# Fitting a Helical Minibinder to a Cupin Domain

Let's begin with a tryptophan, the only one in our binding site. It lies in a loop of our target, an (S)-ureidoglycine aminohydrolase cupin domain-containing protein from Burkholderiaceae. Every structure and binding effect we discuss is computed, not measured.

Here is the target: MNAFSTTPTISSERAPADIEHMIAGWETWHCDSSTFQHRYVPGATFYVVKGRARLSFAHGVQLDIEGGDFVSIGEGAEALWDIFAPIETRYTYHDGA

And here is the starting minibinder: HLAMLRFLLRMMAKARRQFMRQMASKLDLLEEVIESGSGEAEEVIEQIIRIYREYLRAVRVFLRMFREYLRRVEEEEEEEEEQ

Computed backbone of the complex, before any changes:
């Protein structure tokens, strides 16, 4: 392990039923089934509206996400997105106003 | 409502735990580097700064959600008073 690197935060939690009231101004993203890599610069937090995917990160860390999940990923994380069912999210970047 | 508050508290707690774990590791490393006289201290300090910045940015998202929760509660109270 590189002693001078940082480990990005990566978390997932089931959202409460009224989550959409709290994220009304967040942006929307859609993606059909596909596989791609994405590096988080900046970090982002997002709510999964529908769909199903697996995000794979360094050191064997994986998240399986589906509609209803709330995800936060810190800057510097690099994820392999494996989208199994077309996904829609509501997201915000950590460096936004 | 209590479910939303519990959720926000859980998200904040998770972020805090990850931050504390990362910070403990880097502060221990910085102390070791300083005692050994290694020229690597500045690099560790930059990593510490990044950990703090990323934590504050993530927490700011949750704080905006807390403020939105409070705004909605206040709006409901005002509407009830007008009725």

That tryptophan is the target's Trp26, and with Met22 and Phe70 it offers a greasy surface to the binder's second helix. The binder's first helix runs along the target's N-terminal stretch, past Thr9, Glu13 and Ile19. Mutations are always in the binder, and we compare each trial with the best design so far, the parent sequence.

## 1. Met4Leu

Met4Leu, in the first helix, is predicted to impair binding. Methionine touches the target's Pro16, Asp18, Ile19 and Met22. Leucine misses Ile19, perhaps because it is shorter and less flexible, and the binder's Phe7 and Lys14 also lose contacts.

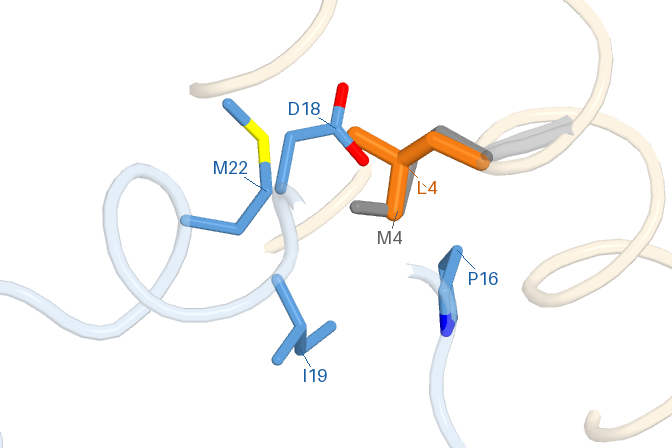
Met4Leu beside target Pro16, Asp18, Ile19 and Met22, with the old side chain gray, the new one orange and target residues blue. Each close-up shows one of several predicted models, with close polar atoms joined by dashes; the text goes by what most predictions agree on, which may be fewer bonds.

## 2. Val61Leu

With Val61Leu, in the second helix, the design is less likely to bind, by the model. Valine nestles among the target's Trp26, Thr45, Thr92 and His94, whereas leucine keeps only Thr45. Both are hydrophobic, so shape is probably what matters.

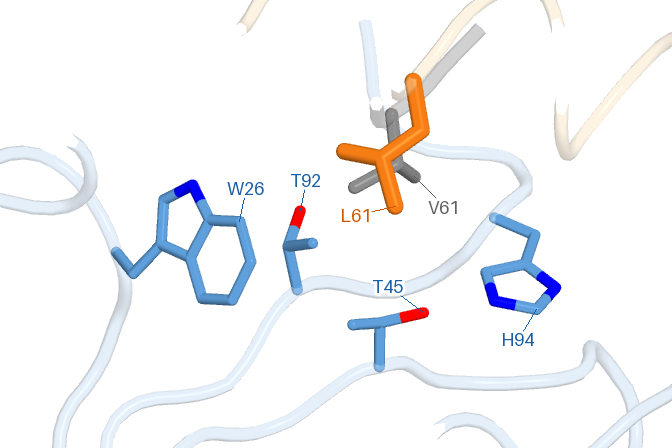
Val61Leu with target Trp26, Thr45, Thr92 and His94.

## 3. Lys14His, Gln18Tyr, Met65Phe, Arg72Asn

Together, Lys14His, Gln18Tyr, Met65Phe and Arg72Asn are predicted to impair binding. The binder adopts a different pose. Its His14 and Tyr18 leave the target's N-terminal strand, hydrogen bonding to Asp95 and Glu75 respectively. Phe65 trades the target's Trp26 and Phe70 for Phe36, and Asn72 has no lasting partner. We can't single out a cause.

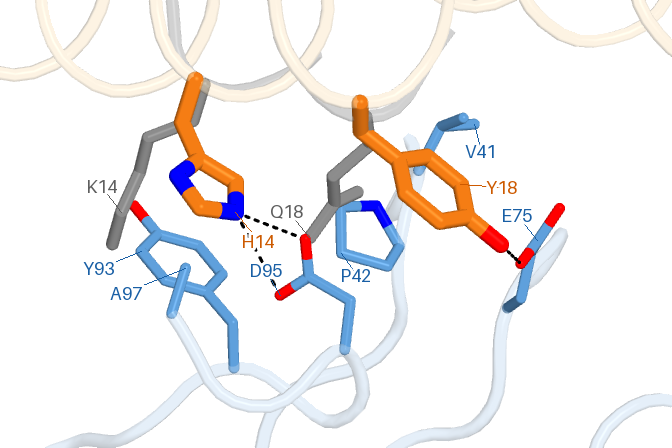
Gln18Tyr and Lys14His near target Val41, Pro42, Glu75, Tyr93 and Asp95, with the old binder laid onto the new pose.

## 4. Arg10Pro, Lys26Arg, Val61Ala, Arg64Tyr

Arg10Pro, Lys26Arg, Val61Ala and Arg64Tyr make binding far less likely, by the model. No reliable pose emerges, so we can only speculate. Proline removes a salt bridge to the target's Glu13 and may disrupt the first helix, while alanine offers less surface to the target's Trp26.

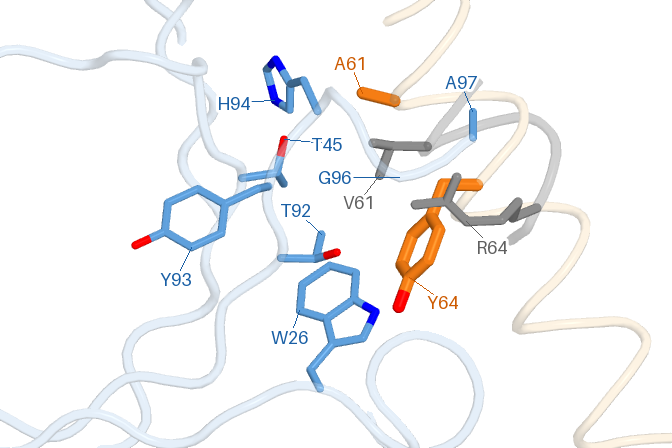
Val61Ala and Arg64Tyr near target Trp26, Thr45, Thr92, His94 and Gly96.

## 5. Lys14Asn

Lys14Asn leaves predicted binding about the same. Lysine forms a salt bridge with the target's Glu13 and a hydrogen bond to the Ser12 backbone. Asparagine simply hydrogen bonds to Glu13, so the positive charge seems dispensable. We keep the parent sequence.

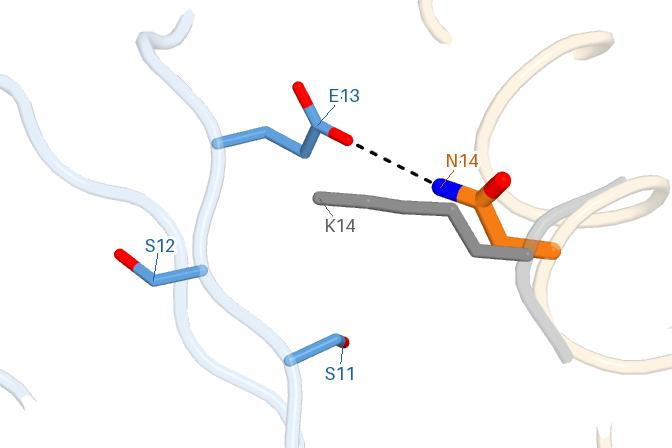
Lys14Asn with target Ser11, Ser12 and Glu13.

## 6. Lys14Glu, Glu54Asp, Arg60Trp, Glu68Arg

The combination of Lys14Glu, Glu54Asp, Arg60Trp and Glu68Arg is predicted to improve binding. The shorter Asp54 gains hydrogen bonds to the target's His94 and Glu75 backbone, though it still sits near a like charge. Where Glu68 only touched the target's Met22, Arg68 hydrogen bonds to the backbone of Met22 and Ala24. Glu14 and Trp60 hardly engage the target. We can't divide the credit, and all four enter the parent sequence.

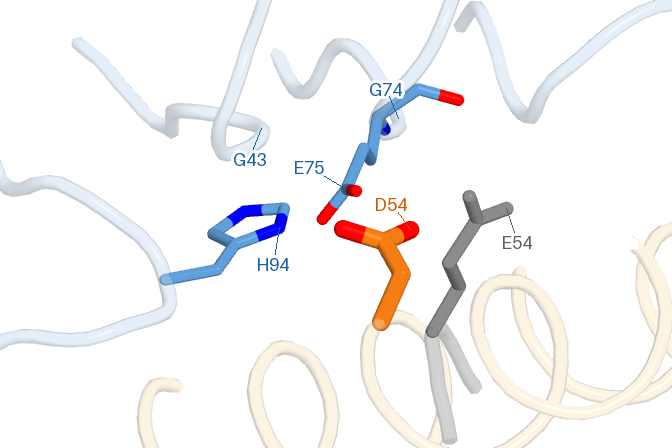
Glu54Asp with target Gly43, Gly74, Glu75 and His94.

## 7. Arg10Tyr

For Arg10Tyr, the model sees essentially no change in binding. A salt bridge to the target's Glu13 gives way to a ring resting against the same residue. Exposed salt bridges often contribute little, which may explain the even trade. The parent sequence keeps arginine.

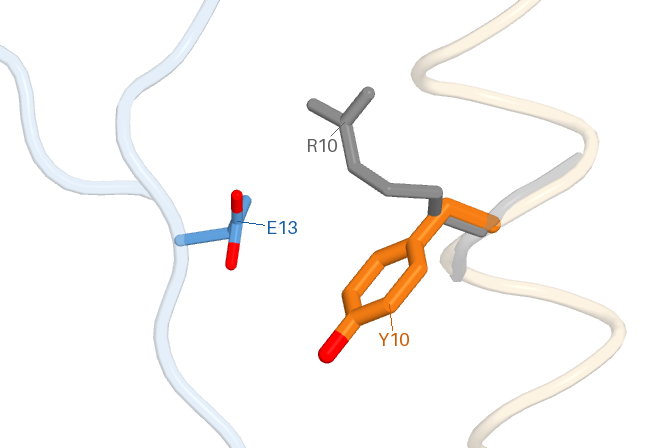
Arg10Tyr with target Glu13.

## 8. Asp54Glu, Val61Phe, Arg68Glu, Arg72Phe

Asp54Glu, Val61Phe, Arg68Glu and Arg72Phe are predicted to impair binding severely. The two reversions give up hydrogen bonds to the target's His94 and to the backbone of Met22 and Ala24. Phe72 leans on the target's His21, and Phe61 touches more of the target than valine does, yet the binder's Arg57 loses His94 and Asp95. The ring at 61 may crowd the interface, but this trial doesn't isolate it.

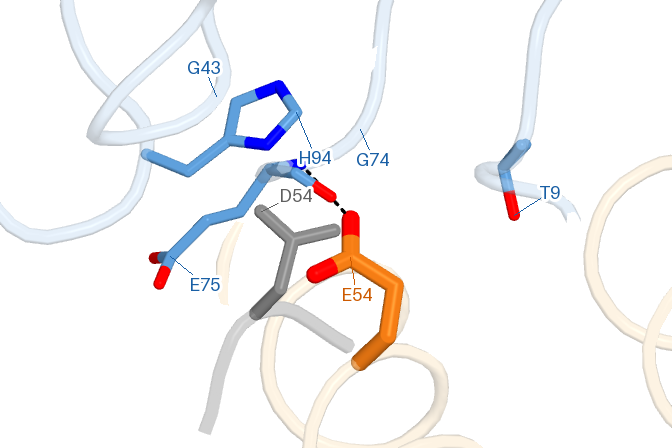
Asp54Glu with target Gly74, Glu75 and His94.

## 9. Met11Leu

Met11Leu, in the first helix, makes the design more likely to bind, by the model. Methionine touches the target's Glu13 and Phe70, and leucine only Phe70. Meanwhile the binder's Phe7 gains Ala15, and its Val61 gains His94. A less flexible hydrophobe may seat better against the Phe70 ring. Leucine joins the parent sequence.

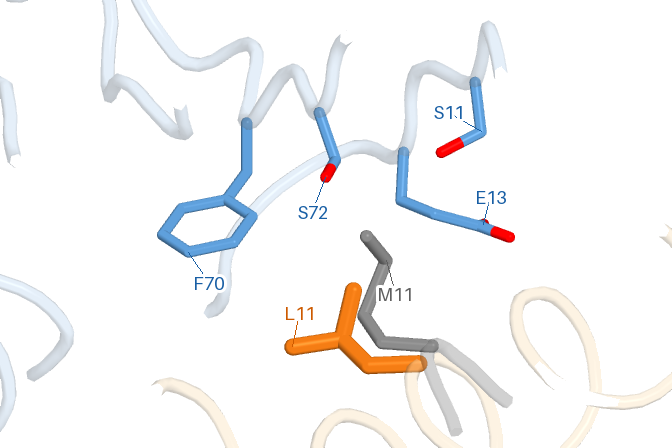
Met11Leu with target Ser11, Glu13, Phe70 and Ser72.

## 10. Leu11Glu, Arg50Lys, Phe62Leu, Tyr69Leu

With Leu11Glu, Arg50Lys, Phe62Leu and Tyr69Leu, we get a predicted impairment of binding. Glu11 puts a negative charge against the target's Phe70 and close to Glu13, making it a plausible suspect. Leu62 loses an already faint contact, while Lys50 and Leu69 keep their partners.

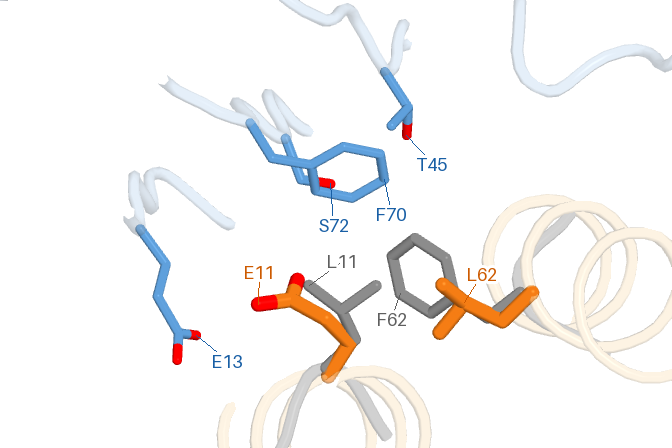
Leu11Glu and Phe62Leu with target Glu13, Thr45, Phe70 and Ser72.

## 11. Gln18Leu

By the model, Gln18Leu makes binding less likely. Both side chains touch the target's Thr9, but only glutamine can hydrogen bond to the Ile10 backbone. An exposed stretch of backbone probably prefers a polar neighbor.

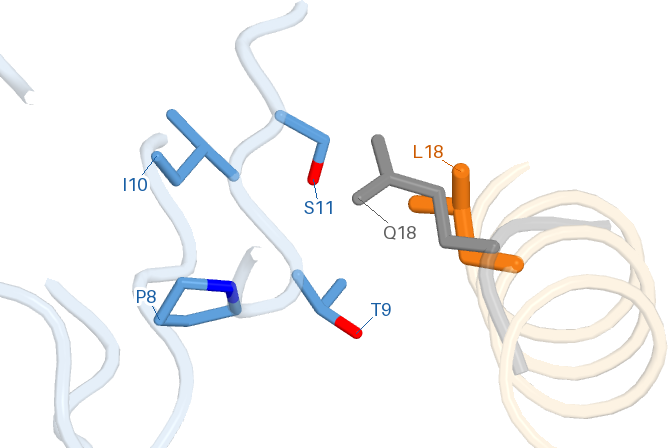
Gln18Leu with target Pro8, Thr9, Ile10 and Ser11.

## 12. Ala58Ile

Ala58Ile, in the second helix, is predicted to improve binding. Alanine touches only the target's His94, while isoleucine also reaches Thr9, apparently filling spare room. The binder's Arg21 gains a hydrogen bond to the Pro8 backbone, although its Asp54 loses the one to His94. We carry isoleucine forward.

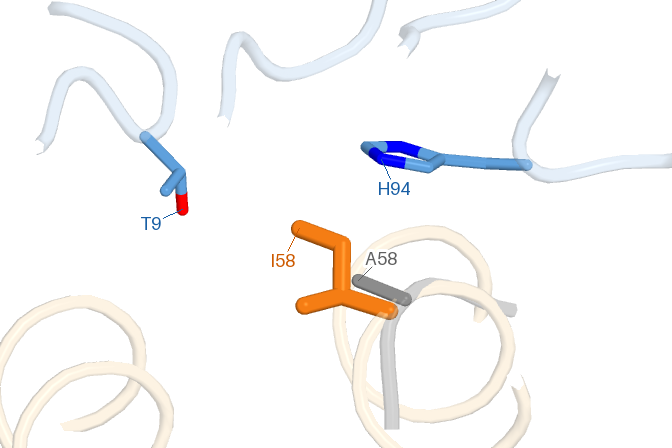
Ala58Ile with target Thr9 and His94.

## 13. Arg72Glu

Arg72Glu makes no appreciable difference to predicted binding. Arginine hydrogen bonds to the target's His21, whereas glutamate only grazes His21 and Met22. That bond at the rim seems to be worth little, and the parent sequence stands.

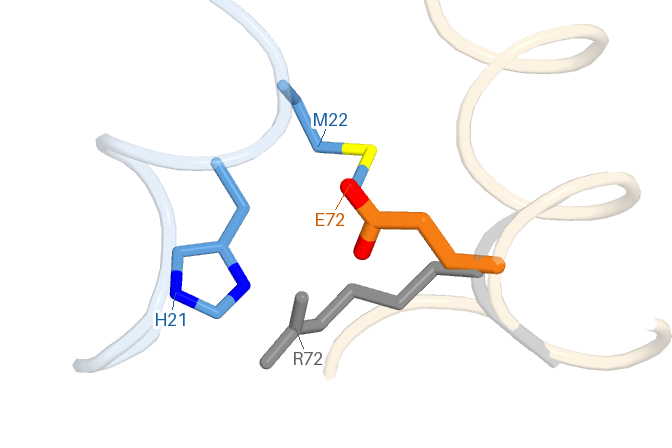
Arg72Glu with target His21 and Met22.

## 14. Glu40Asp, Arg53Glu, Arg64Pro, Tyr69Lys

A design carrying Glu40Asp, Arg53Glu, Arg64Pro and Tyr69Lys is less likely to bind, by the model. Glu53 gives up a salt bridge to the target's Glu75. Proline may distort the second helix, and the neighboring Met65 does lose the target's Trp26. Lys69 still touches the target's Met22, and position 40 had little contact to lose. The blame could be shared.

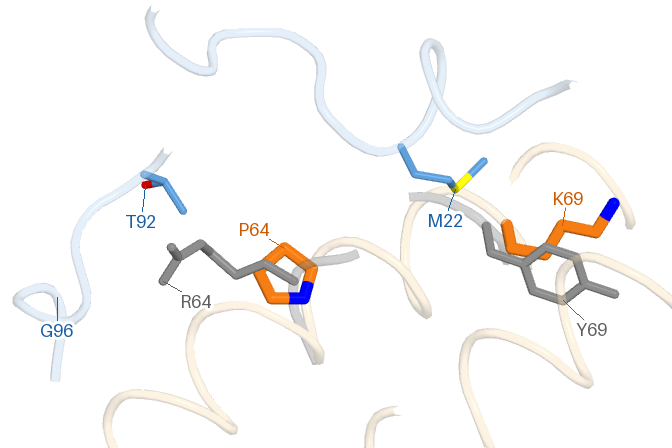
Tyr69Lys and Arg64Pro with target Met22, Thr92 and Gly96.

## 15. His1Ser

With His1Ser, predicted binding holds steady. Histidine, at the binder's tip, has no stable partner, and serine merely brushes the target's Asp18. We stay with the parent sequence.

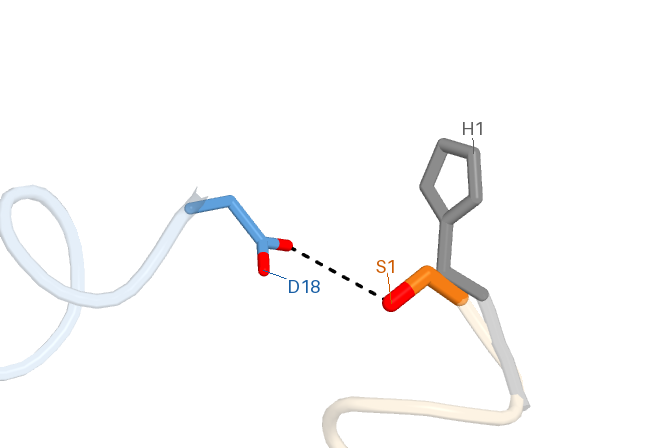
His1Ser with target Asp18.

## 16. Arg72Ala

Arg72Ala is about as likely to bind as the parent sequence, by the model. Alanine, like glutamate, gives up the hydrogen bond to the target's His21, again suggesting that it is optional. Arginine stays.

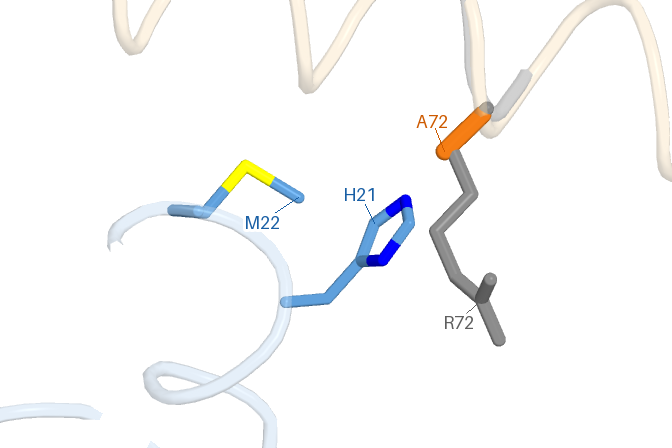
Arg72Ala with target His21 and Met22.

## 17. Arg68Leu

Arg68Leu has little effect on predicted binding. Leucine keeps contact with the target's Met22 but cannot hydrogen bond to the Ala24 backbone. Covering Met22 may be enough here. The parent sequence is unchanged.

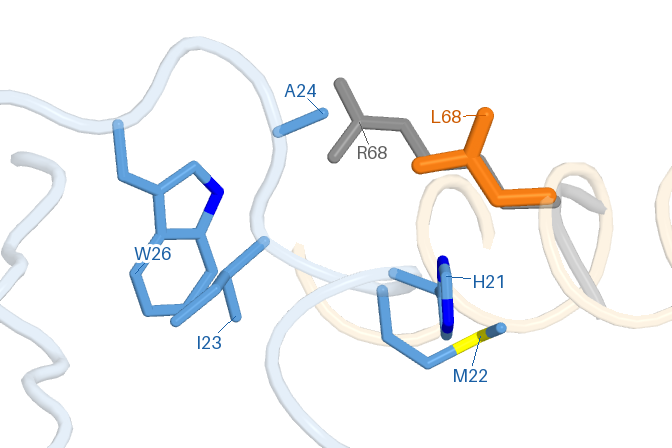
Arg68Leu with target Met22, Ala24 and Trp26.

## 18. Leu11Ile

Leu11Ile is predicted to leave binding much as it is. Isoleucine keeps the target's Phe70 and adds Glu13, so either branched hydrophobe seems to suit this spot. We retain leucine.

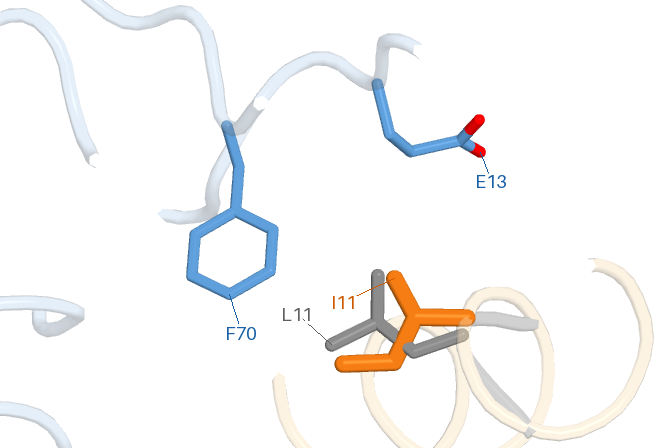
Leu11Ile with target Glu13 and Phe70.

## What this target wants

Our best design comes from trial 12 and carries Met11Leu, Lys14Glu, Glu54Asp, Ala58Ile, Arg60Trp and Glu68Arg. By the model, it is far more likely to bind than the starting design, and its interface is confidently predicted.

Here is its sequence: HLAMLRFLLRLMAEARRQFMRQMASKLDLLEEVIESGSGEAEEVIEQIIRIYRDYLRIVWVFLRMFRRYLRRVEEEEEEEEEQ

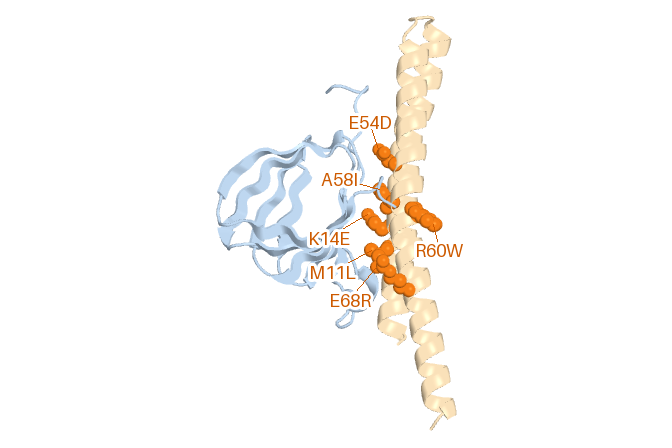
The final complex, with the target pale blue, the binder pale orange and side chains that differ from the start as orange spheres.

The predictions favor a closely fitted hydrophobic center: leucine or isoleucine at binder position 11 against the target's Phe70, isoleucine at 58 between Thr9 and His94, valine at 61 against Trp26, and methionine at 4 near Pro16 and Met22. The binder's Phe7 and Met65 also make broad contacts, though neither is tested alone.

Around that center, the predictions favor glutamine over leucine at 18, even though its backbone hydrogen bond is absent from the final model. The binder's Arg53 and Arg57 complement the target's Glu75. Positions 1, 10, 14, 68 and 72 tolerate the single mutations tried.

They disfavor leucine at 4 or 61. On weaker evidence, from combined mutations, they also caution against proline within either helix, an aromatic ring at 61, and acidic side chains at 11 or 53, facing the target's glutamates.